Side-chain swaps in a minibinder against a bacterial winged helix-turn-helix protein

The starting design is a 66-residue minibinder with two helices, the first of which lies against the target, a bacterial winged helix-turn-helix DNA-binding protein. Every structure and binding outcome described here is computed, and none is measured.

Target sequence: MKCEKCGATITNESDAYSYGGQTLCEDCYLDIVAAPKTCDPWAVHSAKNLSQDKPLLTPLQEKIMSIIKERGPVTAEDICQTLGITESEFRTNFAPLRHMELARACKVGNKVCYTLFDR

Starting binder sequence: SREEILERIRELRYAKYRVEDWYYEAYERGINEKHPYYSIVYNIYDTAMRIIYRFLDEAFEELKNQ

A model of the two together, with the target as the first chain:
């Protein structure tokens, strides 16, 4: 069966979810059910403006987030090679990103990767 | 209420992500199958995940039954 929102194939019936008369994959279902509430379009605009006007991240942390956003899930090795930093530098700079819930570790196949926190 | 159930699901989703992050970062930092503390770390992870999924199942059933 296929997810009626994203078109992904759902091979296991236990991974299929029914919502609003639609059959959804787990990812789409969780995005609908567990998404942060946005009651005010200004809230989204204000958060975006705050990021642009006074970012809470160092320039290195911004580069790390850009790689994760564009290529994620991605290994620490790939991040370090792309940015020319050591694993120690990566981990030190990643710790605040983890605590702010912007990014997190996950497992992809046999490798530990880094992805957006709410992915 | 329906909104309270949905909020509980959101909290459980975030808890799941925090547990996964903790476990896989520990694994990446060297607490893998060869480490003397691995069985303890895995058992904590496994227990937390089982509890989280049990509560998710309960919350989904409540949502369906209202």
């Amino acid at each position: 069966m296929k997810c009626e929102k994203c078109g992904a194939t759902i091979t296991n019936e236990s991974d299929a979810y029914s919502y609003g008369g639609q059959t959804l994959c787990e990812d789409c279902y969780l995005d609908i059910v567990a998404a942060p509430k946005t009651c005010d379009p200004w809230a989204v605009h204000s958060a975006k403006n705050l990021s642009q006007d006074k970012p809470l991240l160092t320039p290195l942390q911004e580069k790390i987030m850009s790689i994760i956003k564009e290529r994620g899930p991605v290994t620490a090795e790939d991040i370090c090679q792309t940015l020319g930093i050591t694993e120690s530098e990566f981990r030190t700079n990643f710790a605040p990103l983890r605590h702010m819930e912007l990014a997190r570790a996950c497992k992809v196949g046999n490798k530990v990767c880094y992805t957006l926190f709410d992915r | 209420s329906r909104e309270e159930i949905l909020e509980r699901i959101r909290e459980l989703r975030y808890a799941k992500y925090r547990v996964e992050d903790w476990y896989y970062e520990a694994y990446e930092r060297g607490i893998n199958e060869k480490h003397p503390y691995y069985s303890i770390v895995y058992n904590i992870y496994d227990t937390a995940m089982r509890i989280i999924y049990r509560f998710l199942d309960e919350a989904f059933e409540e949502l369906k039954n209202q």

Along the first helix, binder Tyr14 and Tyr17 rest on target Phe117 and Asp118, while binder Glu20, Asp21 and Glu25 face a basic patch formed by target Arg91, Arg98 and Arg104. The second helix meets target Tyr29 through binder Phe60. Each trial applies swaps to the best design so far and is judged against it.

Trial 1 makes p.Ile44Val, on the second helix, where the isoleucine has no lasting contact with the target. The variant probably binds about as strongly, and the starting design stays. Valine is equally out of reach, which may explain why the lost carbon matters little.

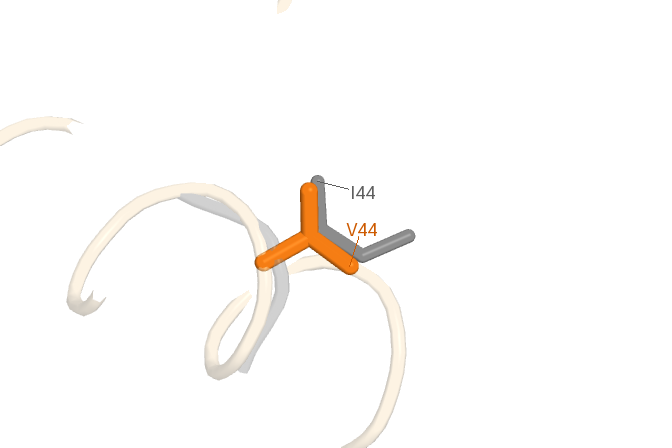
The p.Ile44Val site, with the old side chain gray and the new one orange; target residues, otherwise blue, are too distant to appear. Throughout, dashed lines are the polar contacts of just the one model drawn; only those that persist from model to model count as bonds in the text.

Trial 2, p.Glu25Tyr, replaces a glutamate that forms salt bridges with target Arg91 and Arg98 and a hydrogen bond with target Tyr114. The predicted affinity far exceeds that of the starting design, and the swap is kept. The tyrosine lies against target Arg98 and Tyr114, and binder Glu28 gains a hydrogen bond to the latter. A broad ring plausibly gains more by covering these flat side chains than a carboxylate gains from charge pairing in water.

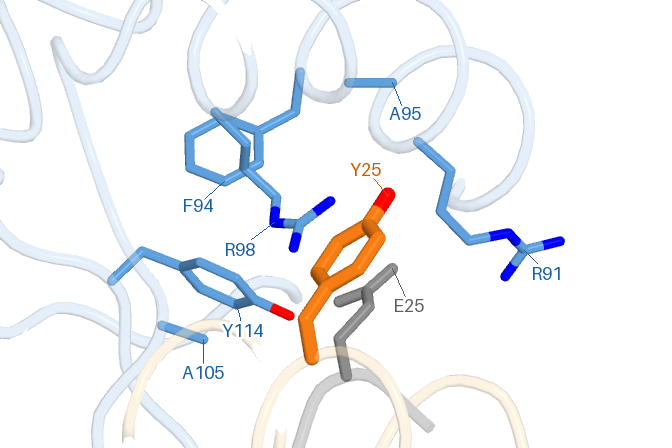
The p.Glu25Tyr swap among target Arg91, Phe94, Arg98 and Tyr114.

Trial 3, p.Tyr25Leu + p.Tyr53His, changes that ring on target Arg98 and Tyr114, along with a tyrosine outside the interface. In the models, the pair appears to impair binding greatly and is dropped. No reliable placement emerges. Leucine may lack the flat surface needed, although the swaps cannot be separated.

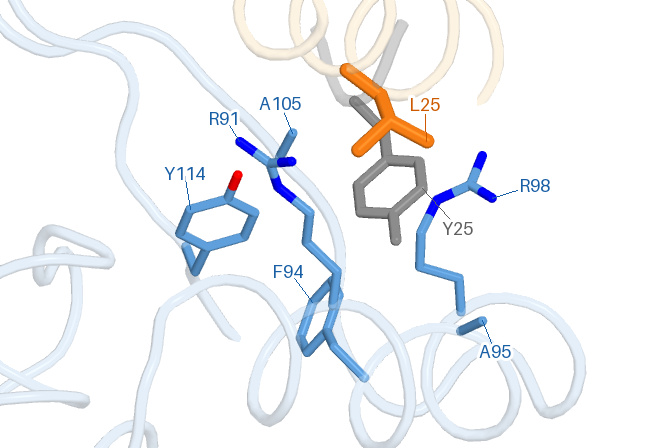
The p.Tyr25Leu swap beside target Phe94, Arg98 and Tyr114.

Trial 4 repeats p.Ile44Val with binder Tyr25 present and the isoleucine still clear of the target. Predicted affinity is essentially unchanged, and the swap is not kept. Binder Arg13 regains contact with target Leu30, but the valine itself again finds no partner.

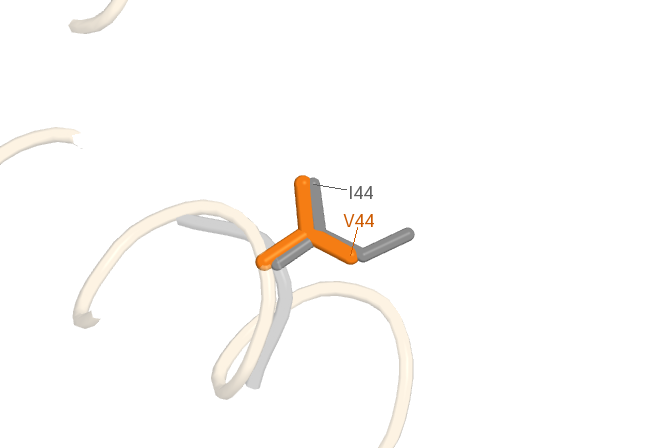
The p.Ile44Val swap, with no target residue near enough to draw.

Trial 5 is p.Arg13Val + p.Tyr53Trp. The arginine pairs with target Asp31 and bonds to the backbone of target Ala34, while the tyrosine has no regular partner. The swaps are predicted to strongly disfavor complex formation and are discarded. The binder's position becomes uncertain, perhaps because valine can make neither polar contact, though the bulkier tryptophan may contribute.

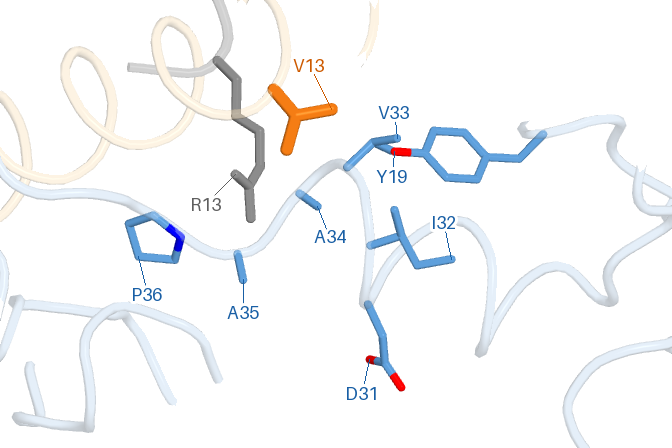
The p.Arg13Val swap near target Asp31, Val33 and Ala34.

Trial 6 is p.Tyr14His + p.Asp21Gln. The tyrosine bonds to target Glu101 and rests on target Phe117 and Asp118; the aspartate engages target Arg98, Arg104 and the Ala105 backbone. The pair leaves the modelled hold on the target much looser and is set aside. No dependable arrangement is found, and either the smaller ring or the lost negative charge could be responsible.

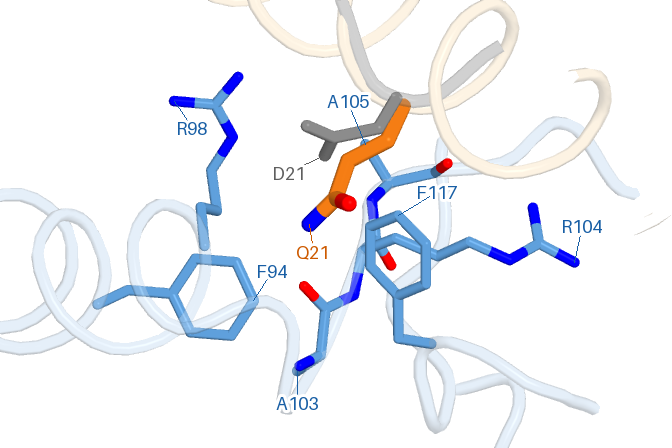
The p.Asp21Gln variant laid onto the earlier pose, with target Arg98, Arg104 and Ala105.

Trial 7, p.Glu28Ala, shortens a side chain that touches target Val112 and hydrogen-bonds to target Tyr114. The variant is predicted to bind much less strongly and is not retained. It has no well-defined pose, suggesting that this design depends on the glutamate's reach or its hydrogen bond.

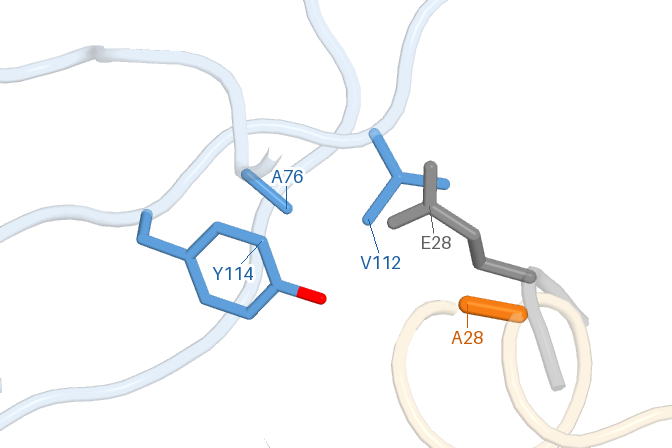
The p.Glu28Ala swap with target Ala76, Val112 and Tyr114.

Trial 8, p.Arg13Leu + p.Tyr14Trp, alters the neighbours that bond to target Asp31 and Glu101, respectively. The computed affinity trails that of the best design so far by a wide margin, and neither swap is kept. The complex is not reliably modelled. Leucine cannot form the salt bridge and tryptophan lacks the hydroxyl, so either may be at fault.

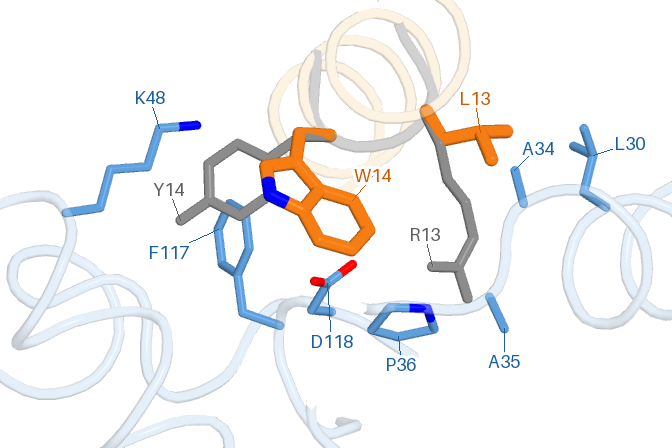
The p.Arg13Leu + p.Tyr14Trp variant laid onto the earlier pose, near target Leu30, Ala34, Phe117 and Asp118.

Trial 9 is p.Arg10Met + p.Tyr24Ile. The arginine bonds to the backbone of target Ala35, and the tyrosine covers target strand residues Ala105, Cys106, Lys107 and Val112. The pair appears to impair predicted binding severely and is dropped. With no settled pose to inspect, a lost hydrogen bond and poorer coverage of the strands are both possible causes.

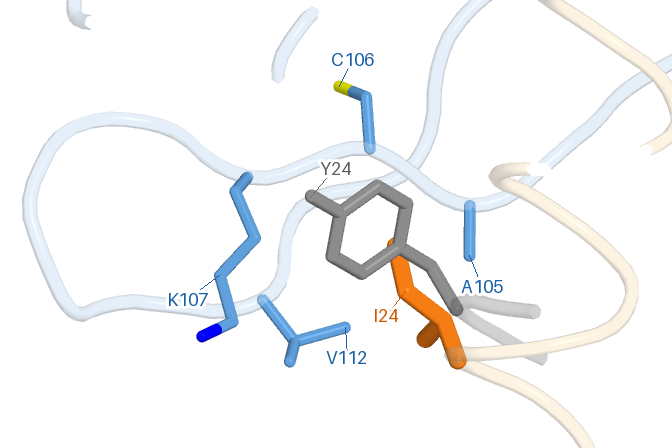
The p.Tyr24Ile swap against target Ala105, Cys106, Lys107 and Val112.

Trial 10, p.Asp21Tyr + p.Tyr27Ile, replaces the aspartate paired with target Arg98 and a tyrosine that grazes target Val112. The change is expected to disfavor complex formation heavily and is discarded. The binder cannot be placed with confidence. As in trial 6, the loss of the charge at binder position 21 is a plausible cause, but neither trial isolates it.

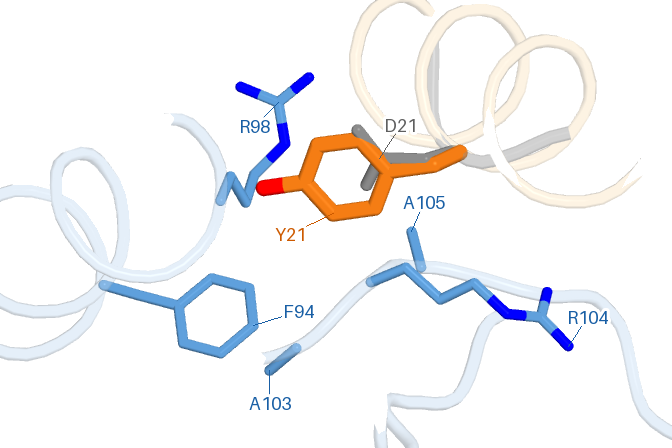
The p.Asp21Tyr variant laid onto the earlier pose, among target Phe94, Arg98 and Arg104.

Trial 11, p.Arg10Gln + p.Tyr14Ile, changes the arginine at target Ala34 and Ala35 and the tyrosine at target Glu101, Phe117 and Asp118. The predicted hold is far looser, and the pair is rejected. Again no clear pose results. Histidine, tryptophan and isoleucine all lack the hydroxyl of binder Tyr14, which hints at its value, though each comes with another swap.

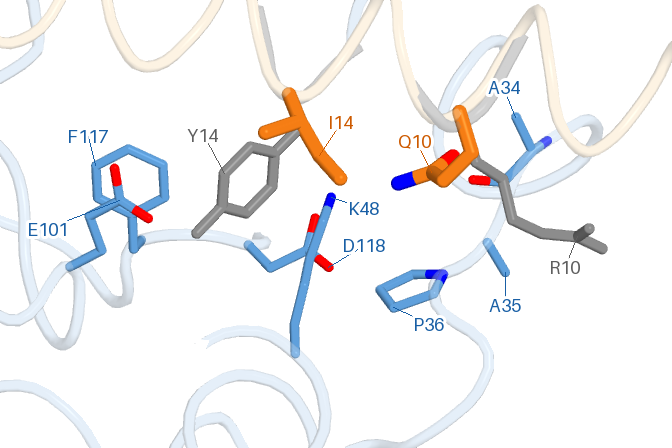
The p.Arg10Gln + p.Tyr14Ile variant laid onto the earlier pose, with target Ala34, Ala35, Glu101 and Phe117.

Trial 12 is p.Glu28Ala + p.Phe55Arg. The glutamate contacts target Val112 and Tyr114, while the phenylalanine, on the second helix, has no stable target contact. The variant is predicted to bind more strongly, and both swaps are carried forward. The binder shifts, with the alanine on target Val112 and the arginine lying against target Leu30 and forming salt bridges with target Glu26 and Asp27. Binder Arg18 and Val19 reach target Ala34, while binder Arg13 loses its salt bridge. Since the alanine alone fares badly, the arginine seems to make the difference, probably by anchoring the second helix to an acidic patch.

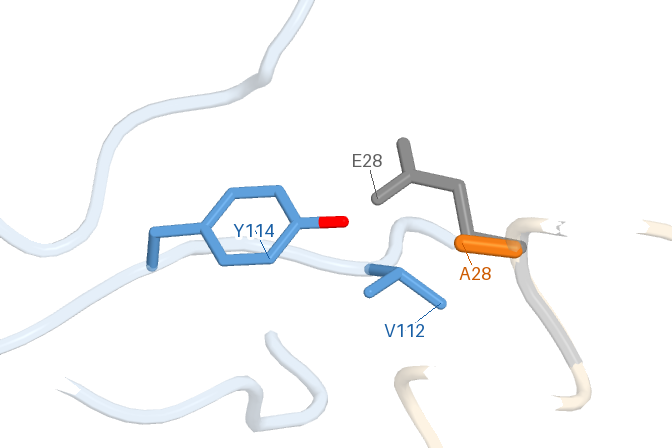
The p.Glu28Ala swap beside target Val112 and Tyr114, with the old binder laid onto the new pose.

Trial 13, p.Lys64Glu, reverses a charge near the binder's C-terminus that makes no persistent target contact. The predicted affinity falls far below that of the best design so far, and the lysine stays. The glutamate also finds no partner, yet the binder moves and its Tyr17 leaves target Arg104 and Phe117. Local contacts do not explain this result.

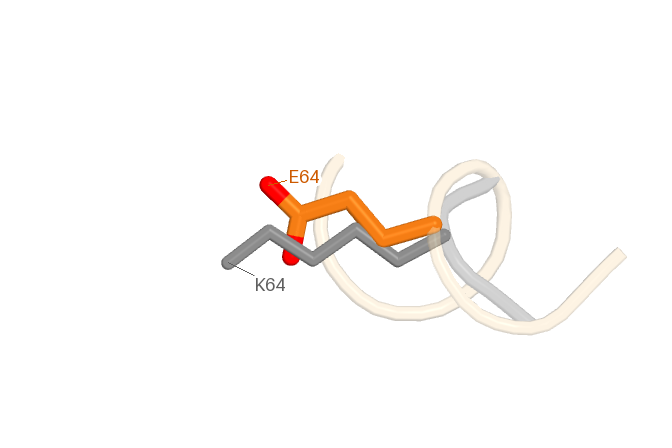
The p.Lys64Glu site, with the old binder laid onto the new pose and no target residue within drawing range.

Trial 14, p.Tyr17Pro + p.Tyr25Glu, replaces one ring on target Arg104, Phe117 and Asp118 and another on target Phe94, Arg98 and Tyr114. The pair appears to impair modelled binding and is not kept. Proline loses target Asp118, while glutamate pairs with target Arg91 and bonds to target Tyr114 but misses target Phe94. Undoing the swap from trial 2 probably carries a cost, and proline may also strain the helix.

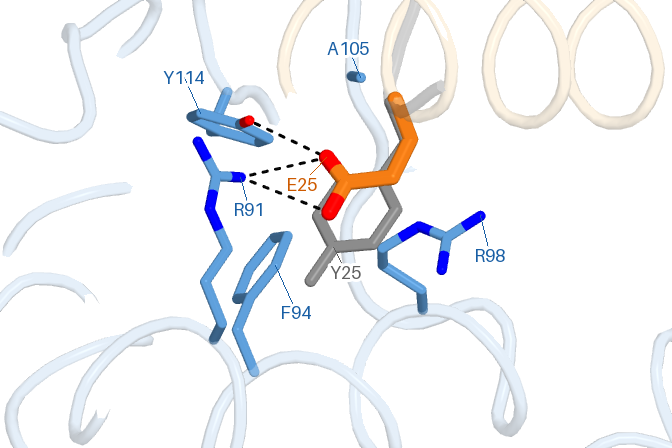
The p.Tyr25Glu swap among target Arg91, Phe94, Arg98 and Tyr114.

Trial 15, p.Arg18Val, changes an arginine that pairs with target Glu101, rests on target Pro36 and bonds to the target Ala34 backbone. Computed affinity is sharply reduced, so the arginine remains. Valine touches only target Ala34, the pose changes, and binder Tyr14 and Tyr17 lose contacts. The arginine's length and charge likely help hold the first helix in register.

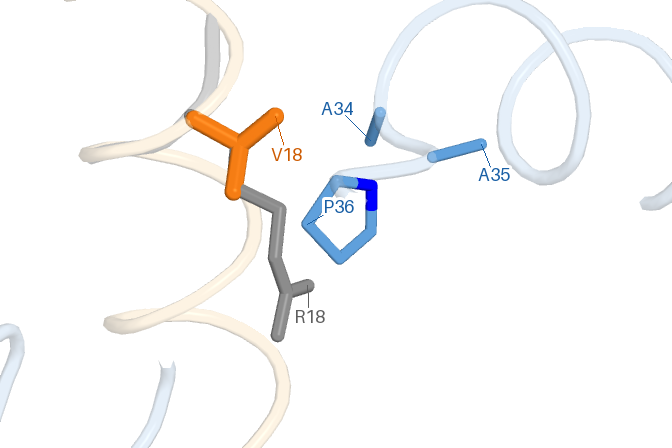
The p.Arg18Val swap near target Ala34, Ala35 and Pro36, with the old binder laid onto the new pose.

Trial 16, p.Arg54Glu, acts on an arginine salt-bridged to target Glu26. The swap is predicted to disfavor complex formation greatly and is discarded. No trustworthy pose remains, consistent with repulsion between the new carboxylate and the target's acidic patch.

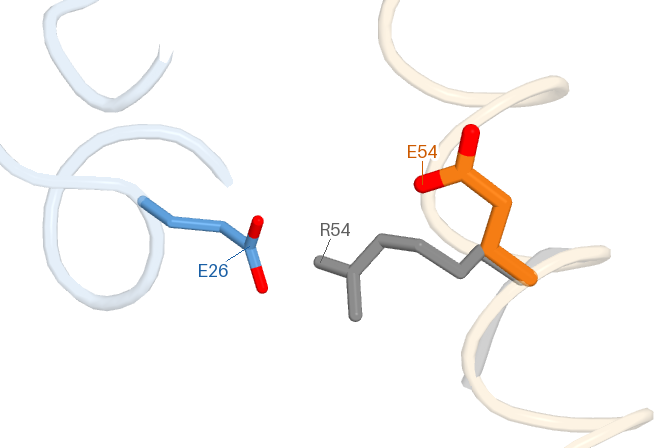
The p.Arg54Glu variant laid onto the earlier pose, beside target Glu26.

Trial 17 is p.Arg29Gln + p.Ile44Val. The arginine only brushes target Arg91, and the isoleucine now sits on target Tyr19 and Val33. The pair leaves the predicted hold tighter and is kept. Glutamine settles against target Arg91, valine keeps the isoleucine's partners, and binder Val19 and Trp22 gain contact with target Val33. Relief of repulsion between the arginines is plausible, but valine may contribute too, since its earlier neutral results come from a different pose.

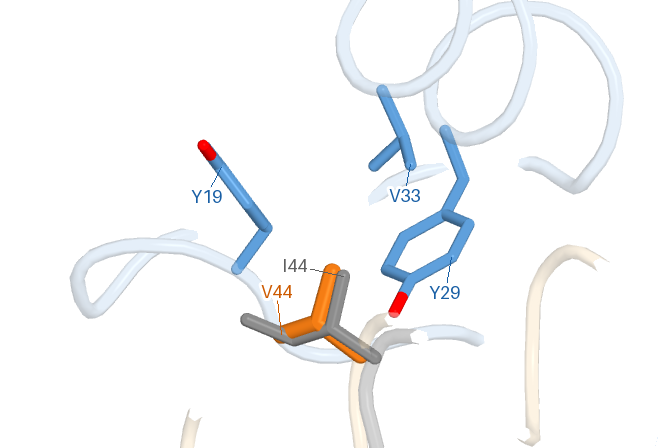
The p.Ile44Val swap with target Tyr19, Tyr29 and Val33.

Trial 18, p.Tyr27Leu + p.Val44Ala, changes the tyrosine at the edge of target Val112 and the valine on target Tyr19 and Val33. The variant is expected to bind less strongly and is dropped. Leucine stays peripheral, alanine only skims target Tyr29 and Val33, and binder Gln29 leaves target Arg91. Alanine may be too small for this hydrophobic site, though its effect is not isolated.

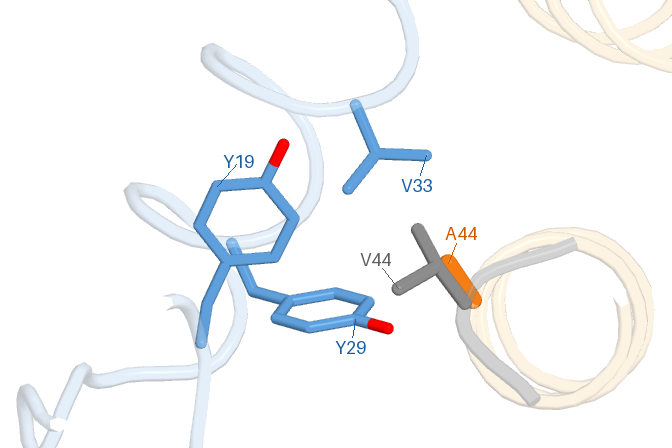
The p.Val44Ala swap with target Tyr19, Tyr29 and Val33.

The best design overall comes from trial 17. It carries p.Glu25Tyr + p.Glu28Ala + p.Arg29Gln + p.Ile44Val + p.Phe55Arg, has a confidently modelled interface, and is predicted to bind far better than the start.

Final binder sequence: SREEILERIRELRYAKYRVEDWYYYAYAQGINEKHPYYSIVYNVYDTAMRIIYRRLDEAFEELKNQ

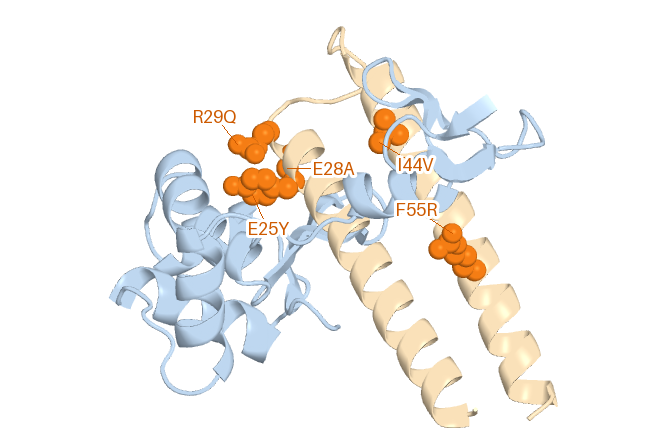
The final complex, with the target pale blue, the binder pale orange and the side chains that differ from the start as orange spheres.

The predictions favor a binder that engages this target with both helices. On the first, the clearest preferences are tyrosine at position 25, over target Phe94, Arg98 and Tyr114, and a long, positive side chain at 18, reaching target Glu101. Paired swaps give weaker support for binder tyrosines at 14 and 17 beside target Phe117, tyrosine at 24 on the target strands, aspartate at 21 against target Arg98, and neutral glutamine at 29 beside target Arg91. On the second helix, the models favor arginines at 54 and 55 facing the acidic patch of target Glu26 and Asp27, and a branched hydrophobic residue at 44 on target Tyr19 and Val33.

The predictions argue against glutamate at binder positions 25, 54 and, for unclear reasons, 64, against valine at 18 and, less certainly, against proline at 17 or alanine at 44. Alanine at binder position 28 is tolerated only alongside Arg55, so a side chain's value here needs to be judged in the pose that the rest of the binder adopts.